# A minibinder on the ferredoxin subunit of a bacterial non-heme iron oxygenase

The target is the ferredoxin subunit of a non-heme iron oxygenase from bacteria.

Target sequence: MARFVKVADVGEVPPGTVKLVFVEGFPVALYNVEGQVYATDDTCTHDEASMSEGKLTGPVIKCYLHGAEYDVRTGKVLRMPAVAPLNTHAVKVEGKEIWVSLDGQGQGGGSL

Starting minibinder, the first reference: MSLLERMMYESFMEIYRAVRRELRRTGSKKRGLRVLREKSSPEAVEKMLREDGKGLSEEEREEFRKAVENNARRIKKRLFQ

Predicted starting complex, target first:
Amino acid sequence: MARFVKVADVGEVPPGTVKLVFVEGFPVALYNVEGQVYATDDTCTHDEASMSEGKLTGPVIKCYLHGAEYDVRTGKVLRMPAVAPLNTHAVKVEGKEIWVSLDGQGQGGGSL
Amino acid sequence: MSLLERMMYESFMEIYRAVRRELRRTGSKKRGLRVLREKSSPEAVEKMLREDGKGLSEEEREEFRKAVENNARRIKKRLFQ
Repeated sequence: MARFVKVADVGEVPPGTVKLVFVEGFPVALYNVEGQVYATDDTCTHDEASMSEGKLTGPVIKCYLHGAEYDVRTGKVLRMPAVAPLNTHAVKVEGKEIWVSLDGQGQGGGSL
Repeated sequence: MSLLERMMYESFMEIYRAVRRELRRTGSKKRGLRVLREKSSPEAVEKMLREDGKGLSEEEREEFRKAVENNARRIKKRLFQ
């Protein structure tokens, strides 16, 4: 059974932004891509940098430290030096609340 | 960030970094798993609670214990798949 945890209100994640949130202290990055909110691990698979401190351009998050790029919708690596994809997480938006579940593989973002 | 949330996050990062560092140093899955087990053990958790958890309620202490257990499993899945 998937367990969702409230992590933010929708107003905390404006379009085109990334926000660091936590599920039981586990760091998760939220991305607002044109009204769709996606979630990944916040820790870069290459260098342990925080993805939420990176630059989001469309669905692409660029790690600030070595320039690894990932598609936030799938976690797929788009640019080296990263090799392993980011884990994605299920997102549910209910009313003004954003909820995330770490117990299931992500199936895409939640619509705002 | 509450004291509970800060302790949960800091323990996650300490354990994650320690395991990843050991894996890089030795190339050994067995040694990495040993670090994970030691850093997330009940004994390690109780030490963290004694040293940093004075402000936590008993309910919050139990939440912390559960969080470390869950996060150790998440770290294992990420670093040892």

Every structure and every binding outcome below was computed from modelled complexes of the two proteins; none was measured.

## Helix 4 across from Glu24

The first mutant carried one replacement, alanine 67 to lysine. Ala67 sat on helix 4 of the binder, where its small side chain made only marginal contact with the target's Glu24. The mutant was predicted to bind far worse, and the reference stayed as it was. In the model, Lys67 did rest against Glu24, and opposite charges should attract. Nearby, the binder's Met8 and Tyr9 shifted their contacts around the target's Glu24 and Gly25, and Arg17 took over from Arg20 in packing against Glu48. None of this explains so large a loss.

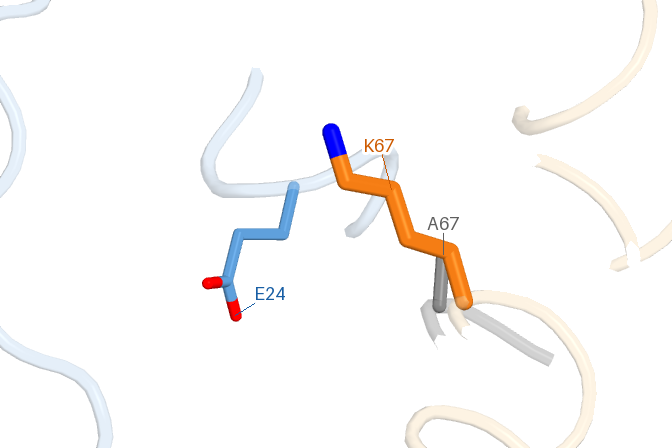
Alanine 67 to lysine on the binder, beside the target's Glu24, with the old side chain in gray, the new one in orange and the target's residue in blue. Each close-up shows one of several predicted models, with close polar atoms joined by dashes; the description keeps to bonds found in a majority of the models.

One helical turn further along, the next mutant changed asparagine 70 to isoleucine. Asn70 had formed a hydrogen bond with the target's Glu24. The calculation strongly disfavored the replacement, and the reference was kept. The model no longer gave a dependable placement for the binder, so there were no new contacts to interpret. Isoleucine cannot make the hydrogen bond that asparagine made, which may have contributed.

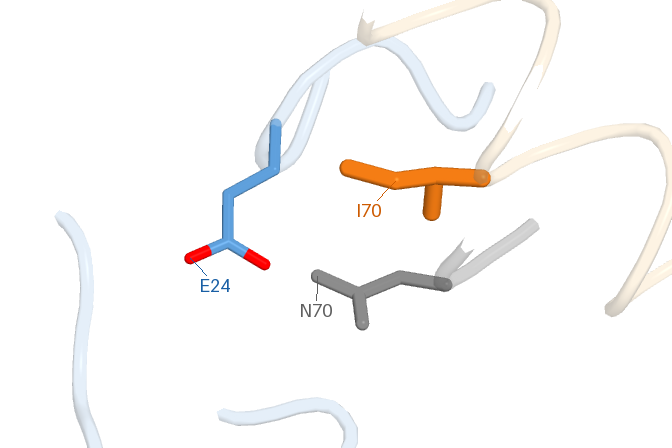
Asparagine 70 to isoleucine on the binder, facing the target's Glu24.

Three replacements came together in the following mutant: asparagine 70 to aspartate, lysine 77 to glutamate and arginine 78 to asparagine, all on helix 4. In the reference, Asn70 held its hydrogen bond to the target's Glu24, Lys77 had no lasting contact, and Arg78 packed against Phe26 and Asp41 while forming a salt bridge with Asp41. Predicted affinity fell sharply, and the reference was retained. Again the binder had no reliable modelled position. The trio removed positive charge and added negative charge opposite an acidic stretch of the target, a plausible cause, but the separate contributions cannot be told apart.

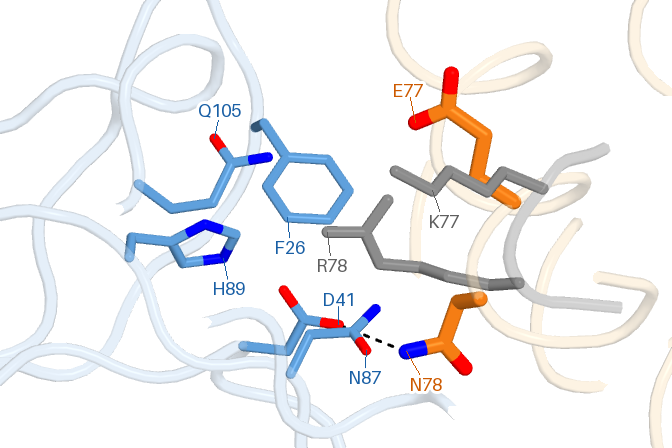
Arginine 78 to asparagine and lysine 77 to glutamate on the binder, near the target's Phe26, Asp41, Asn87, His89 and Gln105.

Position 70 was then changed from asparagine to leucine, again replacing the side chain that was hydrogen bonded to the target's Glu24. This mutant was predicted to be neutral, and the reference did not change. Leu70 packed against Glu24 instead. The binder's Met8 moved its contact from Glu24 to Gly25, and Asn71 switched its hydrogen bond from the backbone of Glu24 to that of Gly25. Since leucine cannot make the old hydrogen bond either, losing that bond does not by itself account for the poor result with isoleucine.

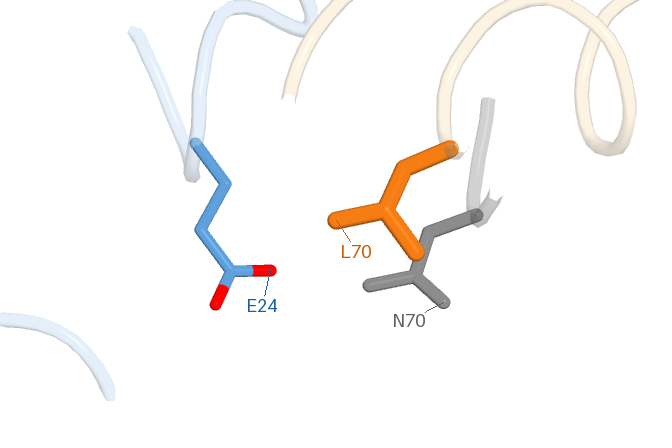
Asparagine 70 to leucine on the binder, against the target's Glu24.

## The nonpolar patch around Phe22, Phe26 and Leu102

On helix 1, the next mutant replaced tyrosine 9 with histidine. Tyr9 had lain against the target's Phe22, Gly25 and Pro27. The change ranked level with the reference, which was carried forward unaltered. His9 kept its contacts with Phe22 and Gly25, lost the one with Pro27, and gained a hydrogen bond to the backbone of Gly25. A likely reading is that a second aromatic ring preserved much of the packing while the new hydrogen bond offset what was lost.

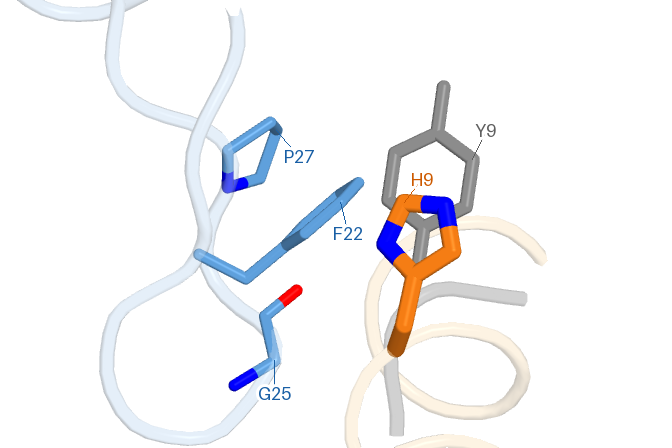
Tyrosine 9 to histidine on the binder, near the target's Phe22, Gly25 and Pro27.

Back on helix 4, arginine 74 was changed to tyrosine. Arg74 had formed a salt bridge with the target's Glu24 and packed against Phe26 and Leu102. The mutant was predicted to bind better, and it became the new reference. Tyr74 kept the packing on Phe26 and Leu102 but gave up the salt bridge. On helix 1, the binder's Glu5 and Met8 now touched the target's Phe22, while Tyr9 lost Gly25 and Pro27. The likely reason is that an aromatic side chain suits nonpolar Phe26 and Leu102 better than a charged one does.

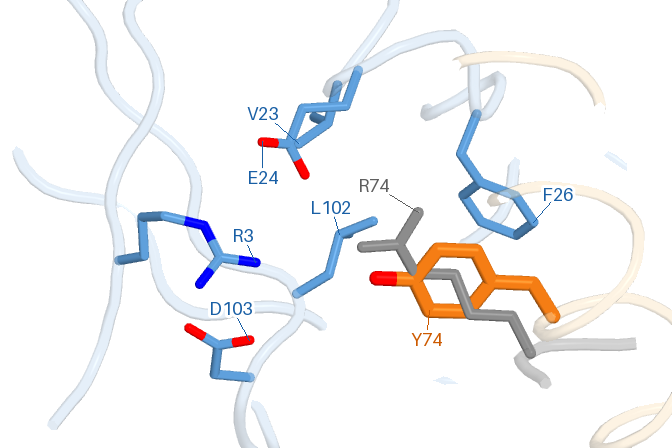
Arginine 74 to tyrosine on the binder, among the target's Arg3, Val23, Glu24, Phe26, Leu102 and Asp103.

## From the Glu48 loop to Asp41

The next mutant changed arginine 20 to glutamate. Arg20, on helix 1, had made hydrogen bonds to the backbone of the target's Thr45 and His46, and had both packed against Glu48 and formed a salt bridge with it. The replacement was predicted to be severely deleterious, so the reference with Tyr74 stood. Glu20 made no lasting contact with the target, and the neighboring Tyr16 lost its contacts with Thr43 and Glu48. Reversing the charge probably turned an attraction to Glu48 into a repulsion.

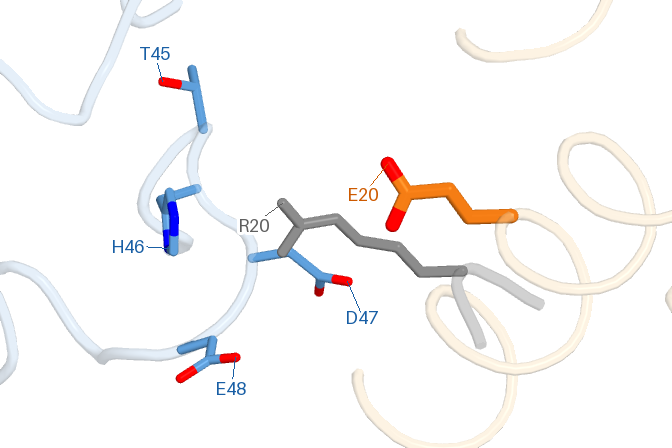
Arginine 20 to glutamate on the binder, by the target's Thr45, His46, Asp47 and Glu48.

A smaller change followed on the same helix, phenylalanine 12 to tyrosine. Phe12 had packed against the target's Phe26 and Pro27. The mutant ranked lower, and the reference was kept. Tyr12 touched the same two residues, so the contacts themselves do not show the difference. Tyrosine's hydroxyl may have carried a cost beside nonpolar neighbors, since the model gave it no hydrogen bond in return.

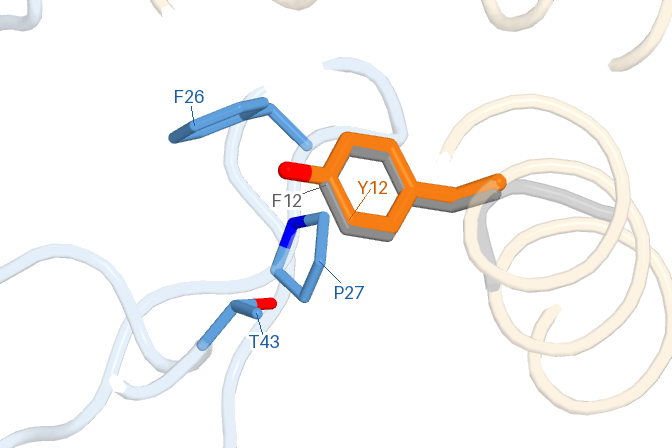
Phenylalanine 12 to tyrosine on the binder, near the target's Phe26, Pro27 and Thr43.

Arginine 78 to glutamate came next. In the reference of that point, Arg78 on helix 4 formed a salt bridge with the target's Asp41 and packed against Asn87. Predicted affinity dropped by a wide margin, and the reference remained in place. Glu78 did form a hydrogen bond to Asn87, but it also put a second negative charge close to Asp41. Repulsion there, along with the lost salt bridge, is the probable cause.

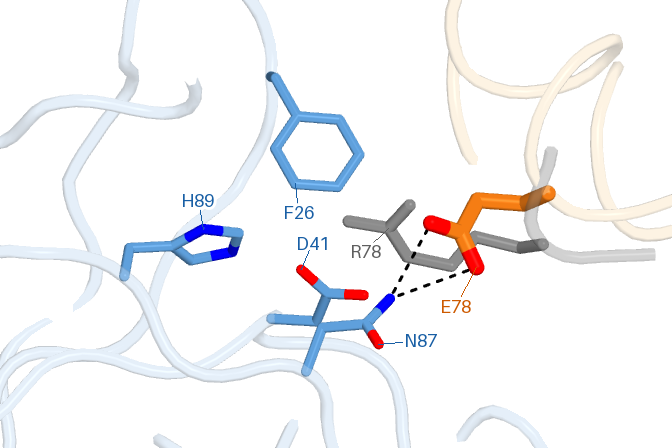
Arginine 78 to glutamate on the binder, near the target's Phe26, Asp41, Asn87 and His89.

## Position 70 and the contacts of helix 1

Position 70 was revisited with asparagine 70 to threonine. Asn70 was by then hydrogen bonded to the backbone of the target's Glu24. The calculation favored this mutant, which became the new reference, carrying Thr70 alongside Tyr74. Thr70 itself made only light contact with Glu24 and Phe26, and elsewhere the binder's Arg17 gained a salt bridge with the target's Glu48. The direct contacts at position 70 became weaker, not stronger, so they do not explain the gain.

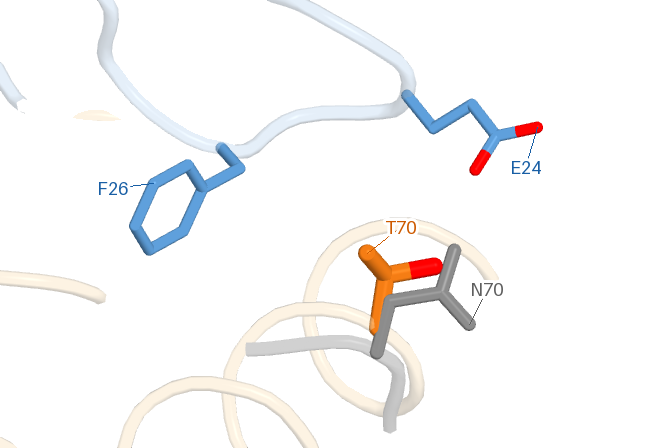
Asparagine 70 to threonine on the binder, near the target's Glu24 and Phe26.

The next mutant replaced phenylalanine 12 with histidine, at the site that packed on the target's Phe26 and Pro27. It was predicted to be neutral, and the reference was left alone. His12 held both contacts and added a hydrogen bond to the target's Thr43, while Arg17 lost its salt bridge with Glu48. Histidine is polar, as tyrosine is, but here a hydrogen bond may have repaid that cost.

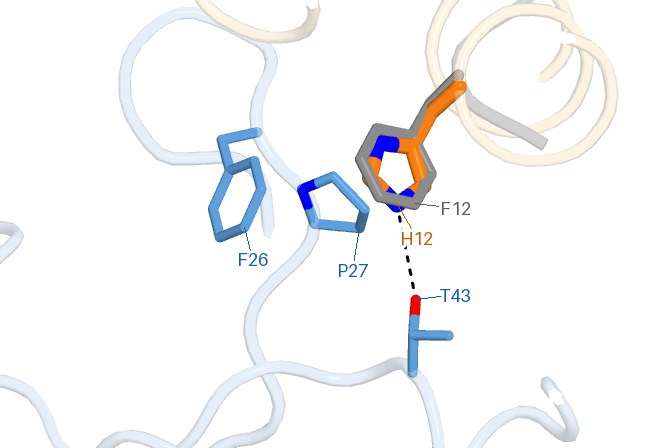
Phenylalanine 12 to histidine on the binder, near the target's Phe26, Pro27 and Thr43.

At the start of the chain, methionine 1 was changed to leucine. Met1 sat in a loop and packed against the target's Phe22. The mutant was predicted to bind worse, so the reference was retained. Leu1 only grazed Phe22 and Leu20. Both side chains are nonpolar, but leucine is shorter, and the thinner contact probably reflects that.

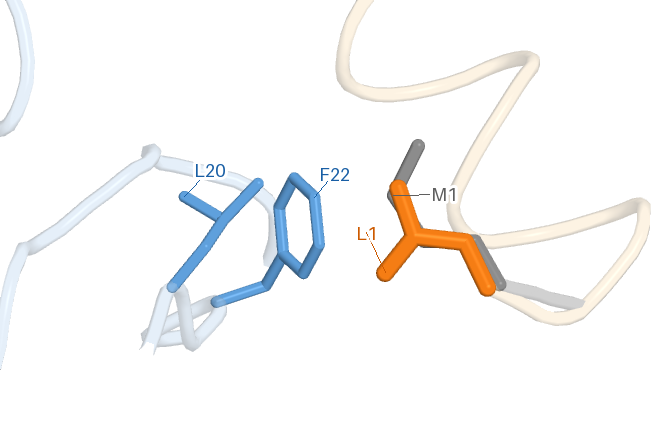
Methionine 1 to leucine on the binder, near the target's Leu20 and Phe22.

Threonine 70 to glutamate followed. Thr70 had made light contact with the target's Glu24 and Phe26. The replacement ranked far lower, and Thr70 stayed in the reference. The binder lost its dependable modelled position. A negative side chain facing Glu24 would be expected to repel it, which fits the failure of the earlier triple mutant with aspartate here, though that one carried other changes too.

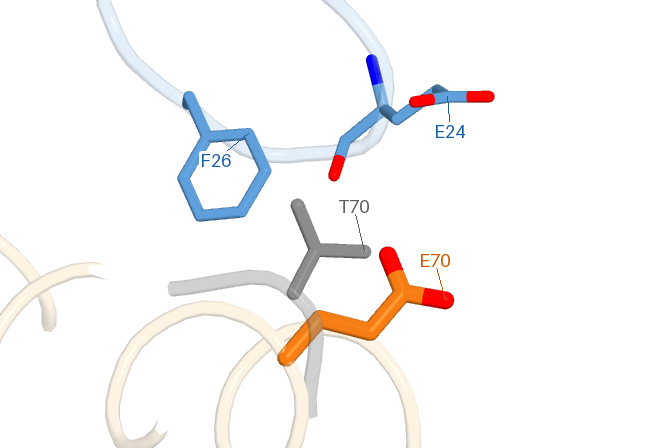
Threonine 70 to glutamate on the binder, near the target's Glu24 and Phe26.

## Both helices, from Glu48 to Leu102

Position 20 was then changed from arginine to threonine. Arg20 had a hydrogen bond to the backbone of the target's His46, and both packing and a salt bridge with Glu48. The calculation disfavored the mutant, though less severely than it had glutamate at this site, and the reference was unchanged. Thr20 formed a hydrogen bond to Glu48. The binder's Arg24 picked up a salt bridge with Glu48 as Arg17 lost its own. Threonine is short and uncharged, so it probably could not replace all that arginine did.

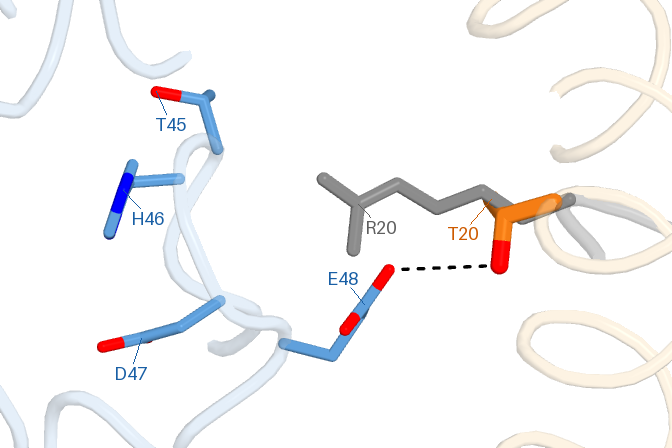
Arginine 20 to threonine on the binder, by the target's Thr45, His46, Asp47 and Glu48.

The next mutant combined methionine 8 to glutamine, asparagine 71 to glutamine and tyrosine 74 to methionine. Met8 on helix 1 had packed against the target's Phe22 and Gly25. On helix 4, Asn71 had made a hydrogen bond to the backbone of Gly25 and packed against Phe26, and Tyr74 had lain on Phe26 and Leu102. The combination was predicted to be beneficial and became the new reference. Gln8 and Met74 kept the contacts of the residues they replaced. Gln71 kept the hydrogen bond but not the packing on Phe26, and the binder's Arg73 gained a salt bridge with Glu24. That new charge pair may have helped, but the three replacements were not separated, so none can be credited alone.

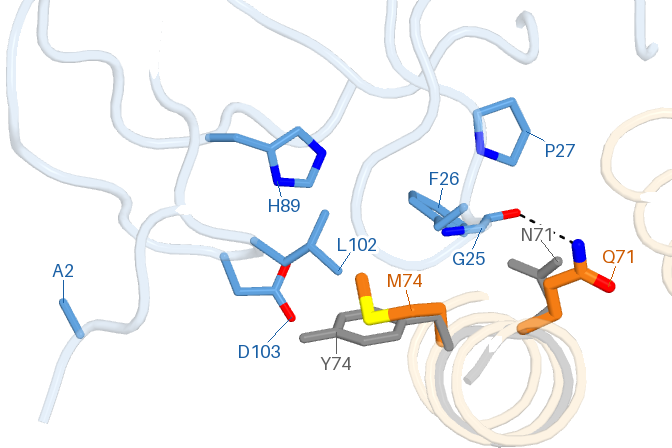
Tyrosine 74 to methionine and asparagine 71 to glutamine on the binder, near the target's Ala2, Gly25, Phe26, Pro27, His89, Leu102 and Asp103.

Another triple mutant changed glutamate 5 to glutamine, glutamine 8 to arginine and methionine 74 to alanine. Glu5 had packed against the target's Phe22, Gln8 against Phe22 and Gly25, and Met74 against Phe26 and Leu102. It was predicted to bind far worse, and the reference was kept. The whole binder shifted on the target. Gln5 made a hydrogen bond to the backbone of Leu20, Arg8 kept only Phe22, and Ala74 merely brushed Glu24. Met1 and Tyr9 also left Phe22. Alanine is too small to fill methionine's place, a likely contributor, but the mutant does not isolate it.

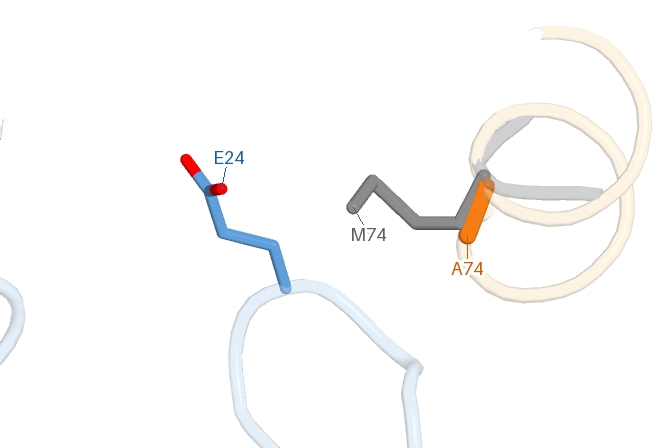
Methionine 74 to alanine on the binder, near the target's Glu24, with the old binder laid onto the new pose.

Three helix 1 replacements made up the next mutant: glutamate 5 to glutamine, tyrosine 9 to threonine and methionine 13 to leucine. Glu5 and Tyr9 had both packed against the target's Phe22, and Met13 against Glu48. Predicted affinity fell steeply, leaving the reference in place. Gln5 still packed on Phe22, but Thr9 and Leu13 hardly met their old partners. Salt bridges were lost as well, from Arg17 to Glu48 and from Lys77 and Arg78 to Asp103. Threonine lacks tyrosine's ring, so weaker packing on Phe22 is a reasonable suspect, though the three changes cannot be untangled.

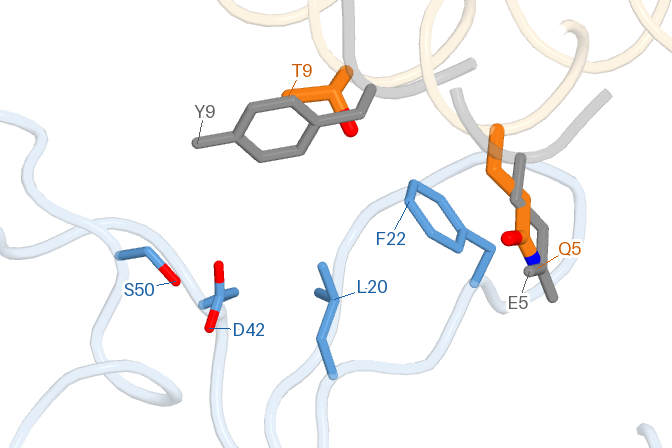
Tyrosine 9 to threonine and glutamate 5 to glutamine on the binder, near the target's Leu20, Phe22, Asp42 and Ser50.

## The assembled interface

The best design overall was the mutant that brought in Gln8, Gln71 and Met74 on top of Thr70. It was predicted to bind far better than the starting minibinder, from which it differs at those four positions.

Best design: MSLLERMQYESFMEIYRAVRRELRRTGSKKRGLRVLREKSSPEAVEKMLREDGKGLSEEEREEFRKAVETQARMIKKRLFQ

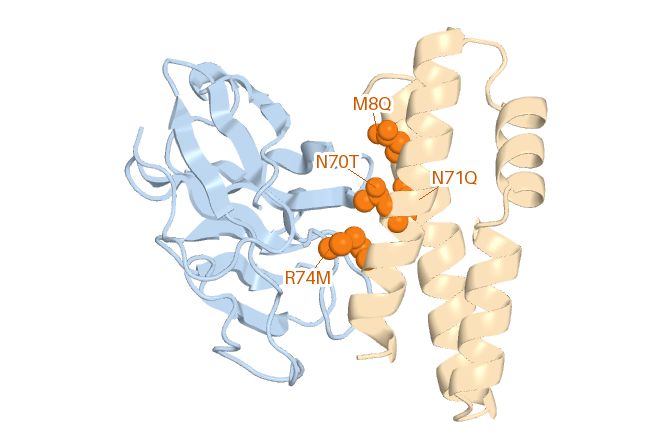
The whole final complex, with the target in pale blue, the binder in pale orange and the side chains that differ from the start shown as orange spheres.

## What this target wants from a binder

The predictions favored a nonpolar core flanked by positive charge. At the core, position 74 faced the target's Phe26 and Leu102. Tyrosine there outranked arginine, methionine did well as part of a combination, and alanine appeared only in a combination that failed. Position 12, over Phe26 and Pro27, favored phenylalanine; histidine was its equal and tyrosine ranked lower. Against Phe22, methionine was preferred to leucine at position 1, and position 9 accepted tyrosine or histidine. Threonine at position 9 was tried only within a losing trio.

Around that core the target is acidic. Arginine at position 20 was favored opposite Glu48, with threonine worse and glutamate much worse. Arginine at position 78 was favored opposite Asp41, and glutamate there was strongly disfavored. In the best model, Arg17, Arg73 and Lys77 also formed salt bridges with the target's Glu48, Glu24 and Asp103, but none of the three was tested by a replacement of its own.

Positive charge was not welcome everywhere, since lysine at position 67 ranked far below alanine despite lying next to Glu24. At position 70, threonine was preferred, asparagine and leucine were about equal, and isoleucine and glutamate fared very badly. The contacts do not explain why leucine and isoleucine differed so much. The effects of glutamine at positions 5, 8 and 71 remain unresolved, because each was tried only alongside other changes.

For the next design, the predictions favor keeping large nonpolar or aromatic side chains over Phe22, Phe26 and Leu102, keeping arginine at positions 20 and 78, and keeping negative charge away from Glu24, Asp41 and Glu48.